# Substitutions in a minibinder against a Trm112p-like protein

The target is a Trm112p-like protein from Tubulinosematidae.

Target sequence: MKPFLLQILRCNNCKKHSSLKLFPKKINKTEYEIDKLKLMPSKELIEELNETFQKFEGYVVPHSEIDSINEESLSLIKLLFCNEVEEGELKCRECDEVYFINEGIPSFIKNK

Starting minibinder: GDLAAIMLTLAVLLFEIFSIEKFKDSETVEEVLEKLEKKLGKRAKKVLPDDDADEPKNEVMGEVSEDAKKGAKTADDIFDVLKEKRDKLLQ

Here is the predicted structure of the unmutated complex.
């Protein structure tokens, strides 16, 4: 799972936008060649992902760049597309529903 | 219930695949959809058994293809088709 997907994911239980928080267990730093983002994240999401991926020595957006970041910023592209989450969880902040990431794929199928 | 969740999983995966693929300006909408279907099949196989995934995969791809044929002229137009399909599955 690439972190940019957090911008489009909703909880399948409560249907609320931007309700899912990412909890990686295993990441890979990958290469990806895109020139420009189609969707800009909020500063709040950038800061959340920085905290998350710093724990895994992943790509982060330096704090000095956050106020000047744009859709072509390489550090932001790396944060969103080059921190591949191979295993982990998505947890809804609103209803606490959990979805698993296996083989880099988030599943919305409930396991009882 | 489980079918809708499977279709949402496949639609999100298809959106991720599309967002990372580079397509040539010379590629037709059909060529783009064929690439997406092949890559979707390979990646979905790791998470879903083939028998459980085949019908919902065909339904997702069929709906995307139908909507794309109505109005998509380029690969970039398919982004909006996929975004709309995701939104419908979340309703």

All structures and binding effects described here are computed, and experiments might show something different.

## Design 1: R86->Y

R86->Y, in binder helix 4, yields a predicted gain. Arginine rests only against target I8, whereas tyrosine also reaches L9 and hydrogen-bonds to the backbone of R10. A ring with a polar tip probably suits this spot, where aliphatic side chains adjoin an accessible backbone. This design becomes the incumbent, the best so far.

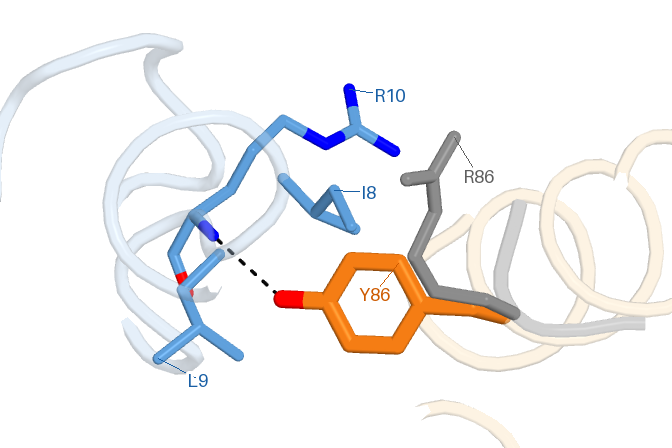
R86->Y beside target I8, L9 and R10, with the old side chain gray, the new one orange and target residues blue. Dashes in these pictures mark polar contacts in a single prediction; the text follows the consensus of the predictions, so the two can differ.

## Design 2: Y86->W and Q91->D

Combining Y86->W with Q91->D brings a large predicted loss. The complex cannot be modelled with confidence, and the incumbent stands. Binder Q91, at the chain's end, has no stable target contact to lose, so suspicion falls on tryptophan, which is bulkier than tyrosine and lacks its hydroxyl. Neither substitution is tested alone.

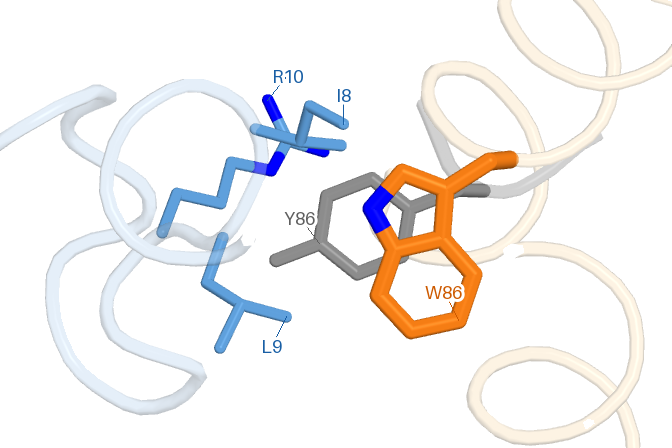
Y86->W with target I8, L9 and R10.

## Design 3: S19->D and L90->K

With S19->D and L90->K, the design is far inferior by the score and is discarded. No reliable binding arrangement emerges. In the incumbent, S19 of helix 1 lies against target F4, and L90 of helix 4 against target R10, N12 and K15. Either new charge could be unwelcome: aspartate beside an aromatic ring, or lysine among basic residues.

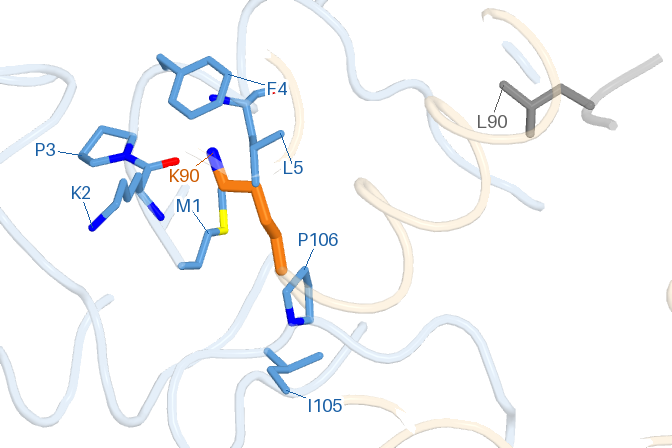
L90->K, laid onto the earlier design's pose, with target M1 to L5, I105 and P106.

## Design 4: V12->H and S19->K

A large predicted loss follows V12->H and S19->K, and both are dropped. The binder's placement is again uncertain. Its V12, in helix 1, normally sits among target L5, L9 and F108, a hydrophobic cluster that may not accommodate a larger, polar histidine. Lysine at 19 could also be responsible, since it would put a charge near target F4.

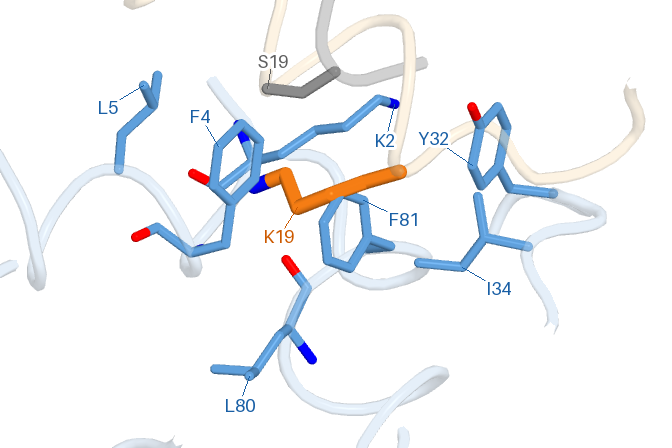
S19->K, laid onto the earlier design's pose, with target residues including F4, Y32 and F81.

## Design 5: L8->A, E16->D and E21->R

The set L8->A, E16->D and E21->R is inferior by the score and is not kept. In helix 1, alanine at 8 retains target F108 but loses N12. Aspartate at 16 forms a salt bridge with target K2, while giving up glutamate's hydrogen bond to that residue's backbone and its packing on F4 and L5. Loop position 21 only grazes target Y32 in either form. Reduced packing may explain the result, though no single substitution can be blamed.

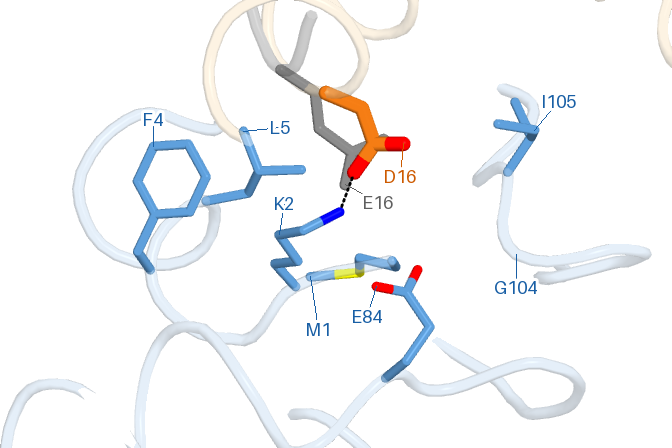
E16->D with target residues including K2, F4, L5 and E84.

## Design 6: S19->D and D76->M

Pairing S19->D with D76->M produces a large predicted loss, leaving the incumbent in place. There is no dependable model to inspect. Binder D76, in helix 4, only brushes target K38 beforehand. Every design with a charge at binder position 19 has fared this way, which suggests that the surface around target F4 disfavors one, although a second substitution is always present.

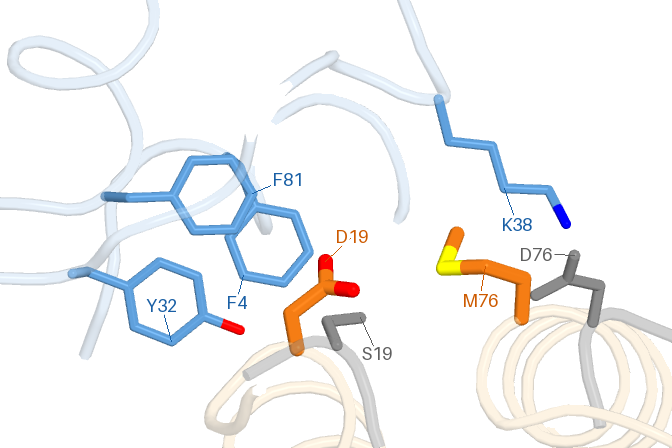
S19->D and D76->M with target F4, Y32, K38 and F81.

## Design 7: L8->K and F15->V

L8->K with F15->V is far inferior by the score and is set aside. The predicted pose is unreliable. In the incumbent's helix 1, L8 contacts target N12 and F108, while F15 covers target F4 and I8. Adding a charge at one site and shrinking the other plausibly weakens hydrophobic packing.

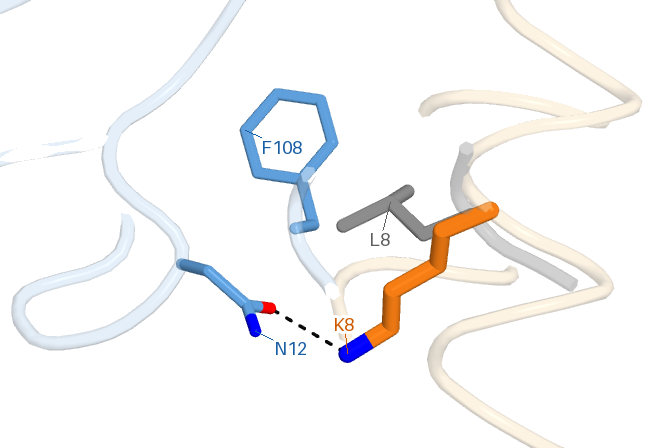
L8->K with target N12 and F108.

## Design 8: F18->Y, R43->N and L48->I

Together, F18->Y, R43->N and L48->I give a predicted gain and form the new incumbent. The clearest change is at loop position 48, where isoleucine settles against target I109, which leucine scarcely reaches. Position 18 in helix 1 stays in marginal contact with target K38, as does position 43 in helix 2 with target I105. The added packing may help, but its contribution is not isolated.

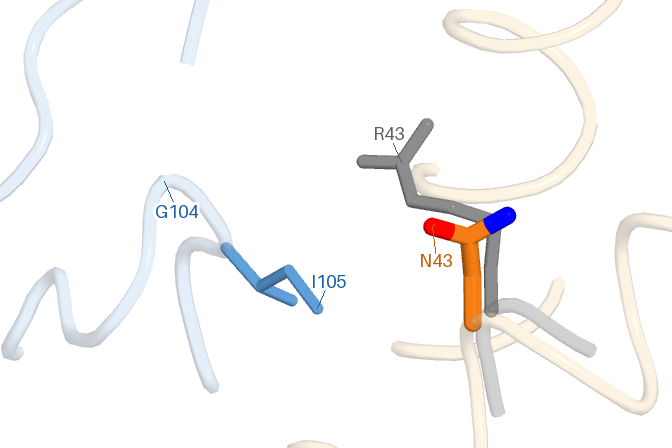
R43->N with target G104 and I105.

## Design 9: N43->R

The reversion N43->R is superior by the score and is carried forward. Arginine merely skims target G104 and I105, so its own contacts do not explain the result. Elsewhere, binder E16 gains a salt bridge to target K2, while binder T9 loses its hydrogen bond to the target F108 backbone. The preceding gain therefore probably came from Y18, I48 or both.

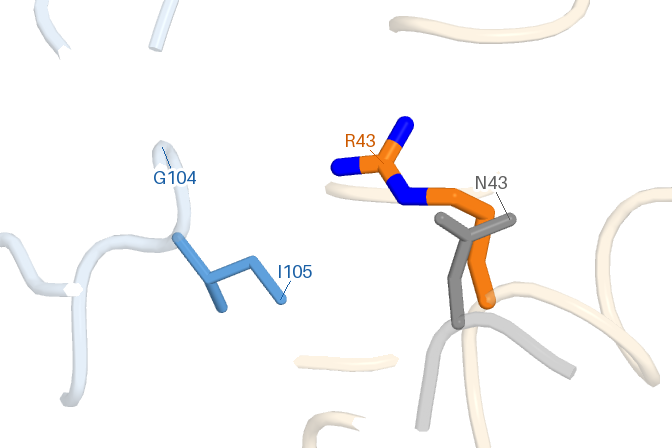
N43->R with target G104 and I105.

## Design 10: L13->N and F15->I

A predicted gain accompanies L13->N and F15->I in helix 1, and both enter the incumbent. Leucine at 13 lies on target I105; asparagine instead packs against P106 and hydrogen-bonds to its backbone. Isoleucine at 15 keeps target I8 but releases F4. Binder T9 recovers its bond to target F108, although binder E16 loses its salt bridge. An amide may suit the exposed backbone of this target strand, but the pair shares the credit.

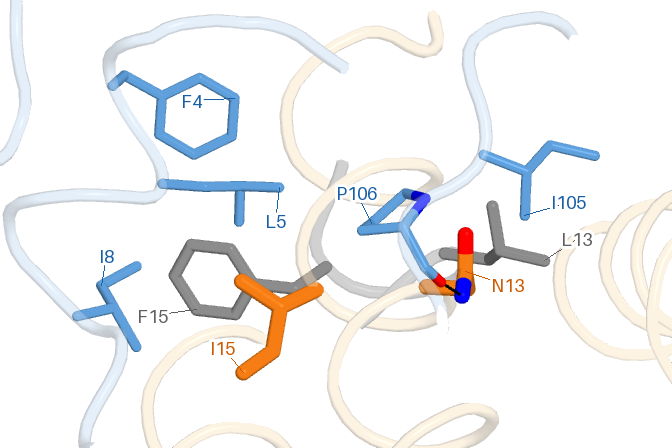
F15->I and L13->N with target F4, L5, I8, I105 and P106.

## Design 11: E16->D and I20->T

The design carrying E16->D and I20->T is superior by the score and becomes the incumbent. Both helix 1 residues engage target K2. Glutamate already bonds to its backbone; aspartate keeps that bond and adds a salt bridge and a hydrogen bond from its own backbone, despite remaining near the like charge of target E84. Threonine preserves isoleucine's packing on target K2 and Y32 and adds a hydrogen bond to K2.

Short polar side chains seem to fit this lysine well. Because E16->D also appears in the inferior design 5, any benefit evidently depends on the accompanying residues.

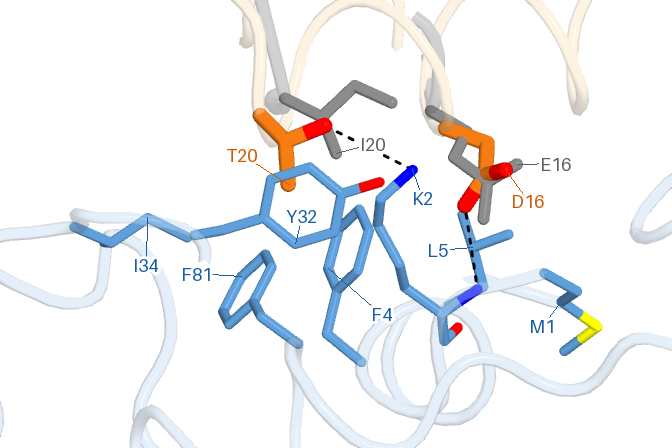
E16->D and I20->T with target residues including K2, F4, L5 and Y32.

## Design 12: I48->L

Reverting I48->L leaves the score essentially unchanged, so the incumbent keeps isoleucine. Both isomers now pack against target I109, which suggests that branching matters little in this loop. Binder Y18 and D76 lose their contacts with target K38 at no evident cost.

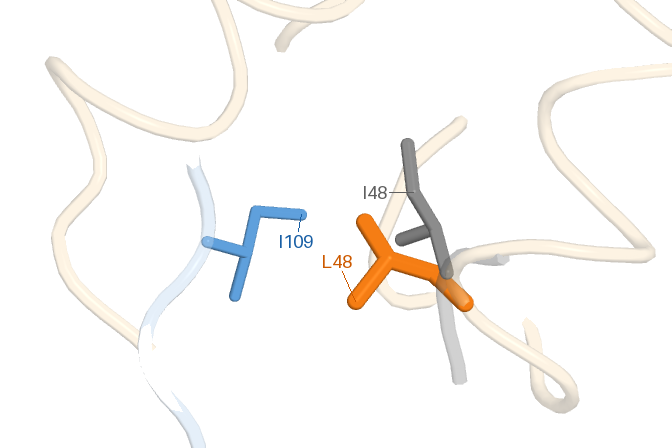
I48->L with target I109.

## Design 13: L8->R and S19->Q

L8->R and S19->Q result in a predicted loss and are not retained. Arginine adds a hydrogen bond to target N12 and packing on F108, but brings its charge near target K15. Glutamine keeps serine's contacts with target F4 and F81 and extends to K38. Meanwhile, binder D16 loses its salt bridge and one hydrogen bond to target K2. Repulsion and the weakened K2 network may outweigh the new contacts.

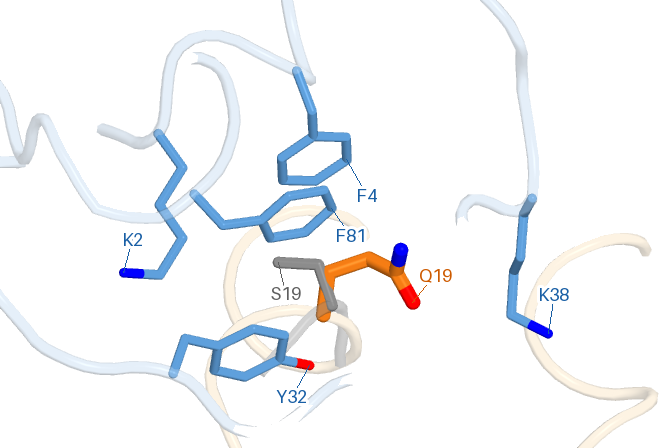
S19->Q with target K2, F4, Y32, K38 and F81.

## Design 14: L8->R and V12->A

Joining L8->R to V12->A makes the design far inferior by the score, and the incumbent remains. Arginine packs against target N12 and F108, while alanine hardly reaches L9 and F108, which valine covers. As in the previous design with R8, the salt bridge between binder D16 and target K2 disappears, hinting that arginine shifts how helix 1 sits.

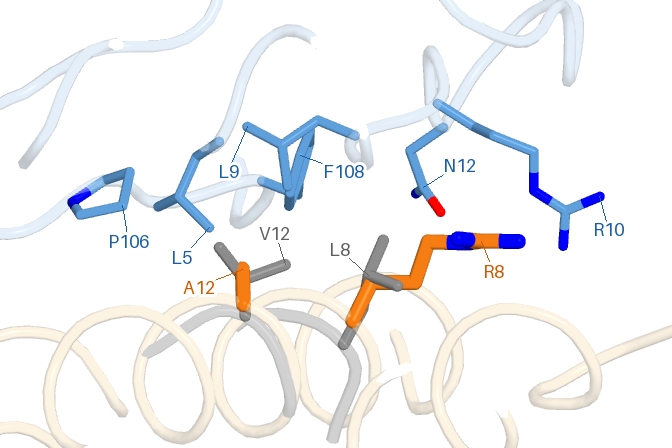
L8->R and V12->A with target residues including L5, L9, N12 and F108.

## Design 15: D16->S and D76->Y

D16->S with D76->Y incurs a large predicted loss, and neither is adopted. Serine still touches target L5 but makes none of aspartate's bonds to K2. Tyrosine replaces a salt bridge to target K38 with a glancing contact. The binder thus gives up charge pairing on both helix 1 and helix 4, a likely source of the decline.

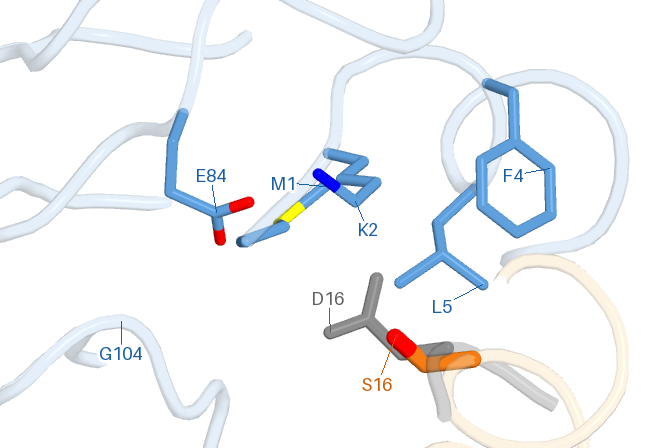
D16->S with target residues including K2, L5 and E84.

## Design 16: D16->S

On its own, D16->S is inferior by the score, though less severely, and aspartate stays. The bonds to target K2 vanish again, and binder N13, I15 and S19 each lose some packing. Aspartate appears to anchor this stretch of helix, and its link to K2 seems worth more than relief from target E84. The comparison also suggests that D76->Y deepens the previous loss.

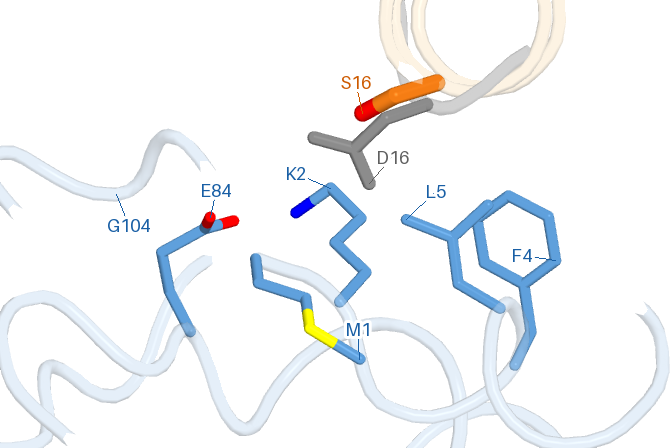
D16->S alone, with target residues including K2, F4, L5 and E84.

## Design 17: N13->I and Y86->F

The substitutions N13->I and Y86->F lead to a predicted loss, so the incumbent is unchanged. Isoleucine packs on target I105 but forfeits the hydrogen bond to the P106 backbone. Phenylalanine keeps target I8 and L9 and adds F108, yet has no hydroxyl to offer the R10 backbone. Binder D16 also loses hydrogen bonds to target K2. Extra nonpolar contact apparently fails to replace these bonds, though the two substitutions are not separated.

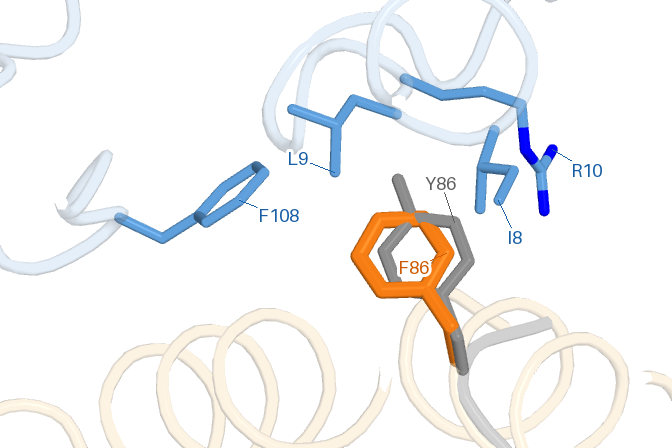
Y86->F with target I8, L9, R10 and F108.

## Design 18: V12->A

V12->A alone is about level by the score, and valine is retained. Alanine makes only faint contact with target L5, L9 and F108, but binder A5 and Y86 now pack on F108 and may compensate. The large loss in design 14 therefore probably arises from R8, alone or in combination with alanine.

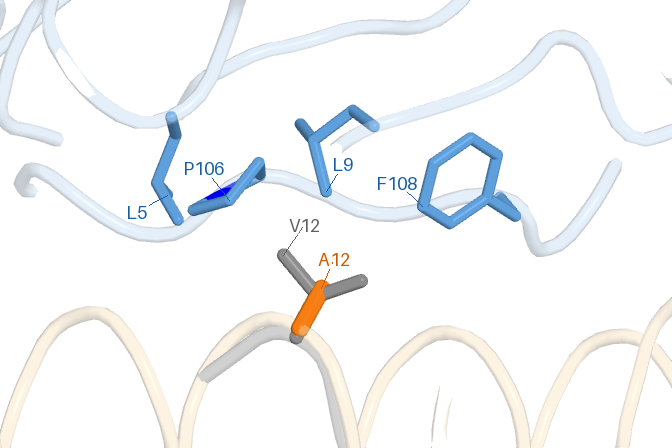
V12->A with target L5, L9, P106 and F108.

## The final design and the target's preferences

Design 11 is the best overall, far superior to the start by the score and with a confidently predicted interface. It carries L13->N, F15->I, E16->D, F18->Y, I20->T, L48->I and R86->Y.

Final minibinder: GDLAAIMLTLAVNLIDIYSTEKFKDSETVEEVLEKLEKKLGKRAKKVIPDDDADEPKNEVMGEVSEDAKKGAKTADDIFDVLKEKYDKLLQ

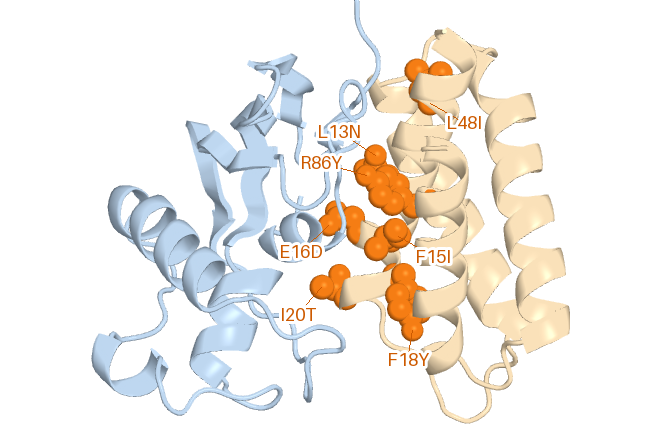
The final complex, with the target pale blue, the binder pale orange and side chains that differ from the start as orange spheres.

The predictions favor a binder whose helices 1 and 4 combine hydrophobic packing with well-placed polar bonds. The individually supported choices are tyrosine at 86, which lies on target I8 and L9 and bonds to the R10 backbone, and aspartate at 16, which engages target K2. Arginine is also preferred to asparagine at 43, for reasons the contacts leave unclear. Support for asparagine at 13, facing the target P106 backbone, and threonine at 20, facing target K2, comes from combined substitutions.

Around these, the models favor leucine at 8, isoleucine at 15 against target F4, L5 and I8, and a small neutral residue at 19 against target F4 and F81. Valine or alanine serves at 12, and either leucine or isoleucine at 48. Losing the acid at 16 is disfavored. So, on the weaker evidence of combined substitutions, are positive charge at 8 or 90, either charge at 19, histidine at 12, replacing the aspartate at 76, and rings at 86 that lack tyrosine's hydroxyl.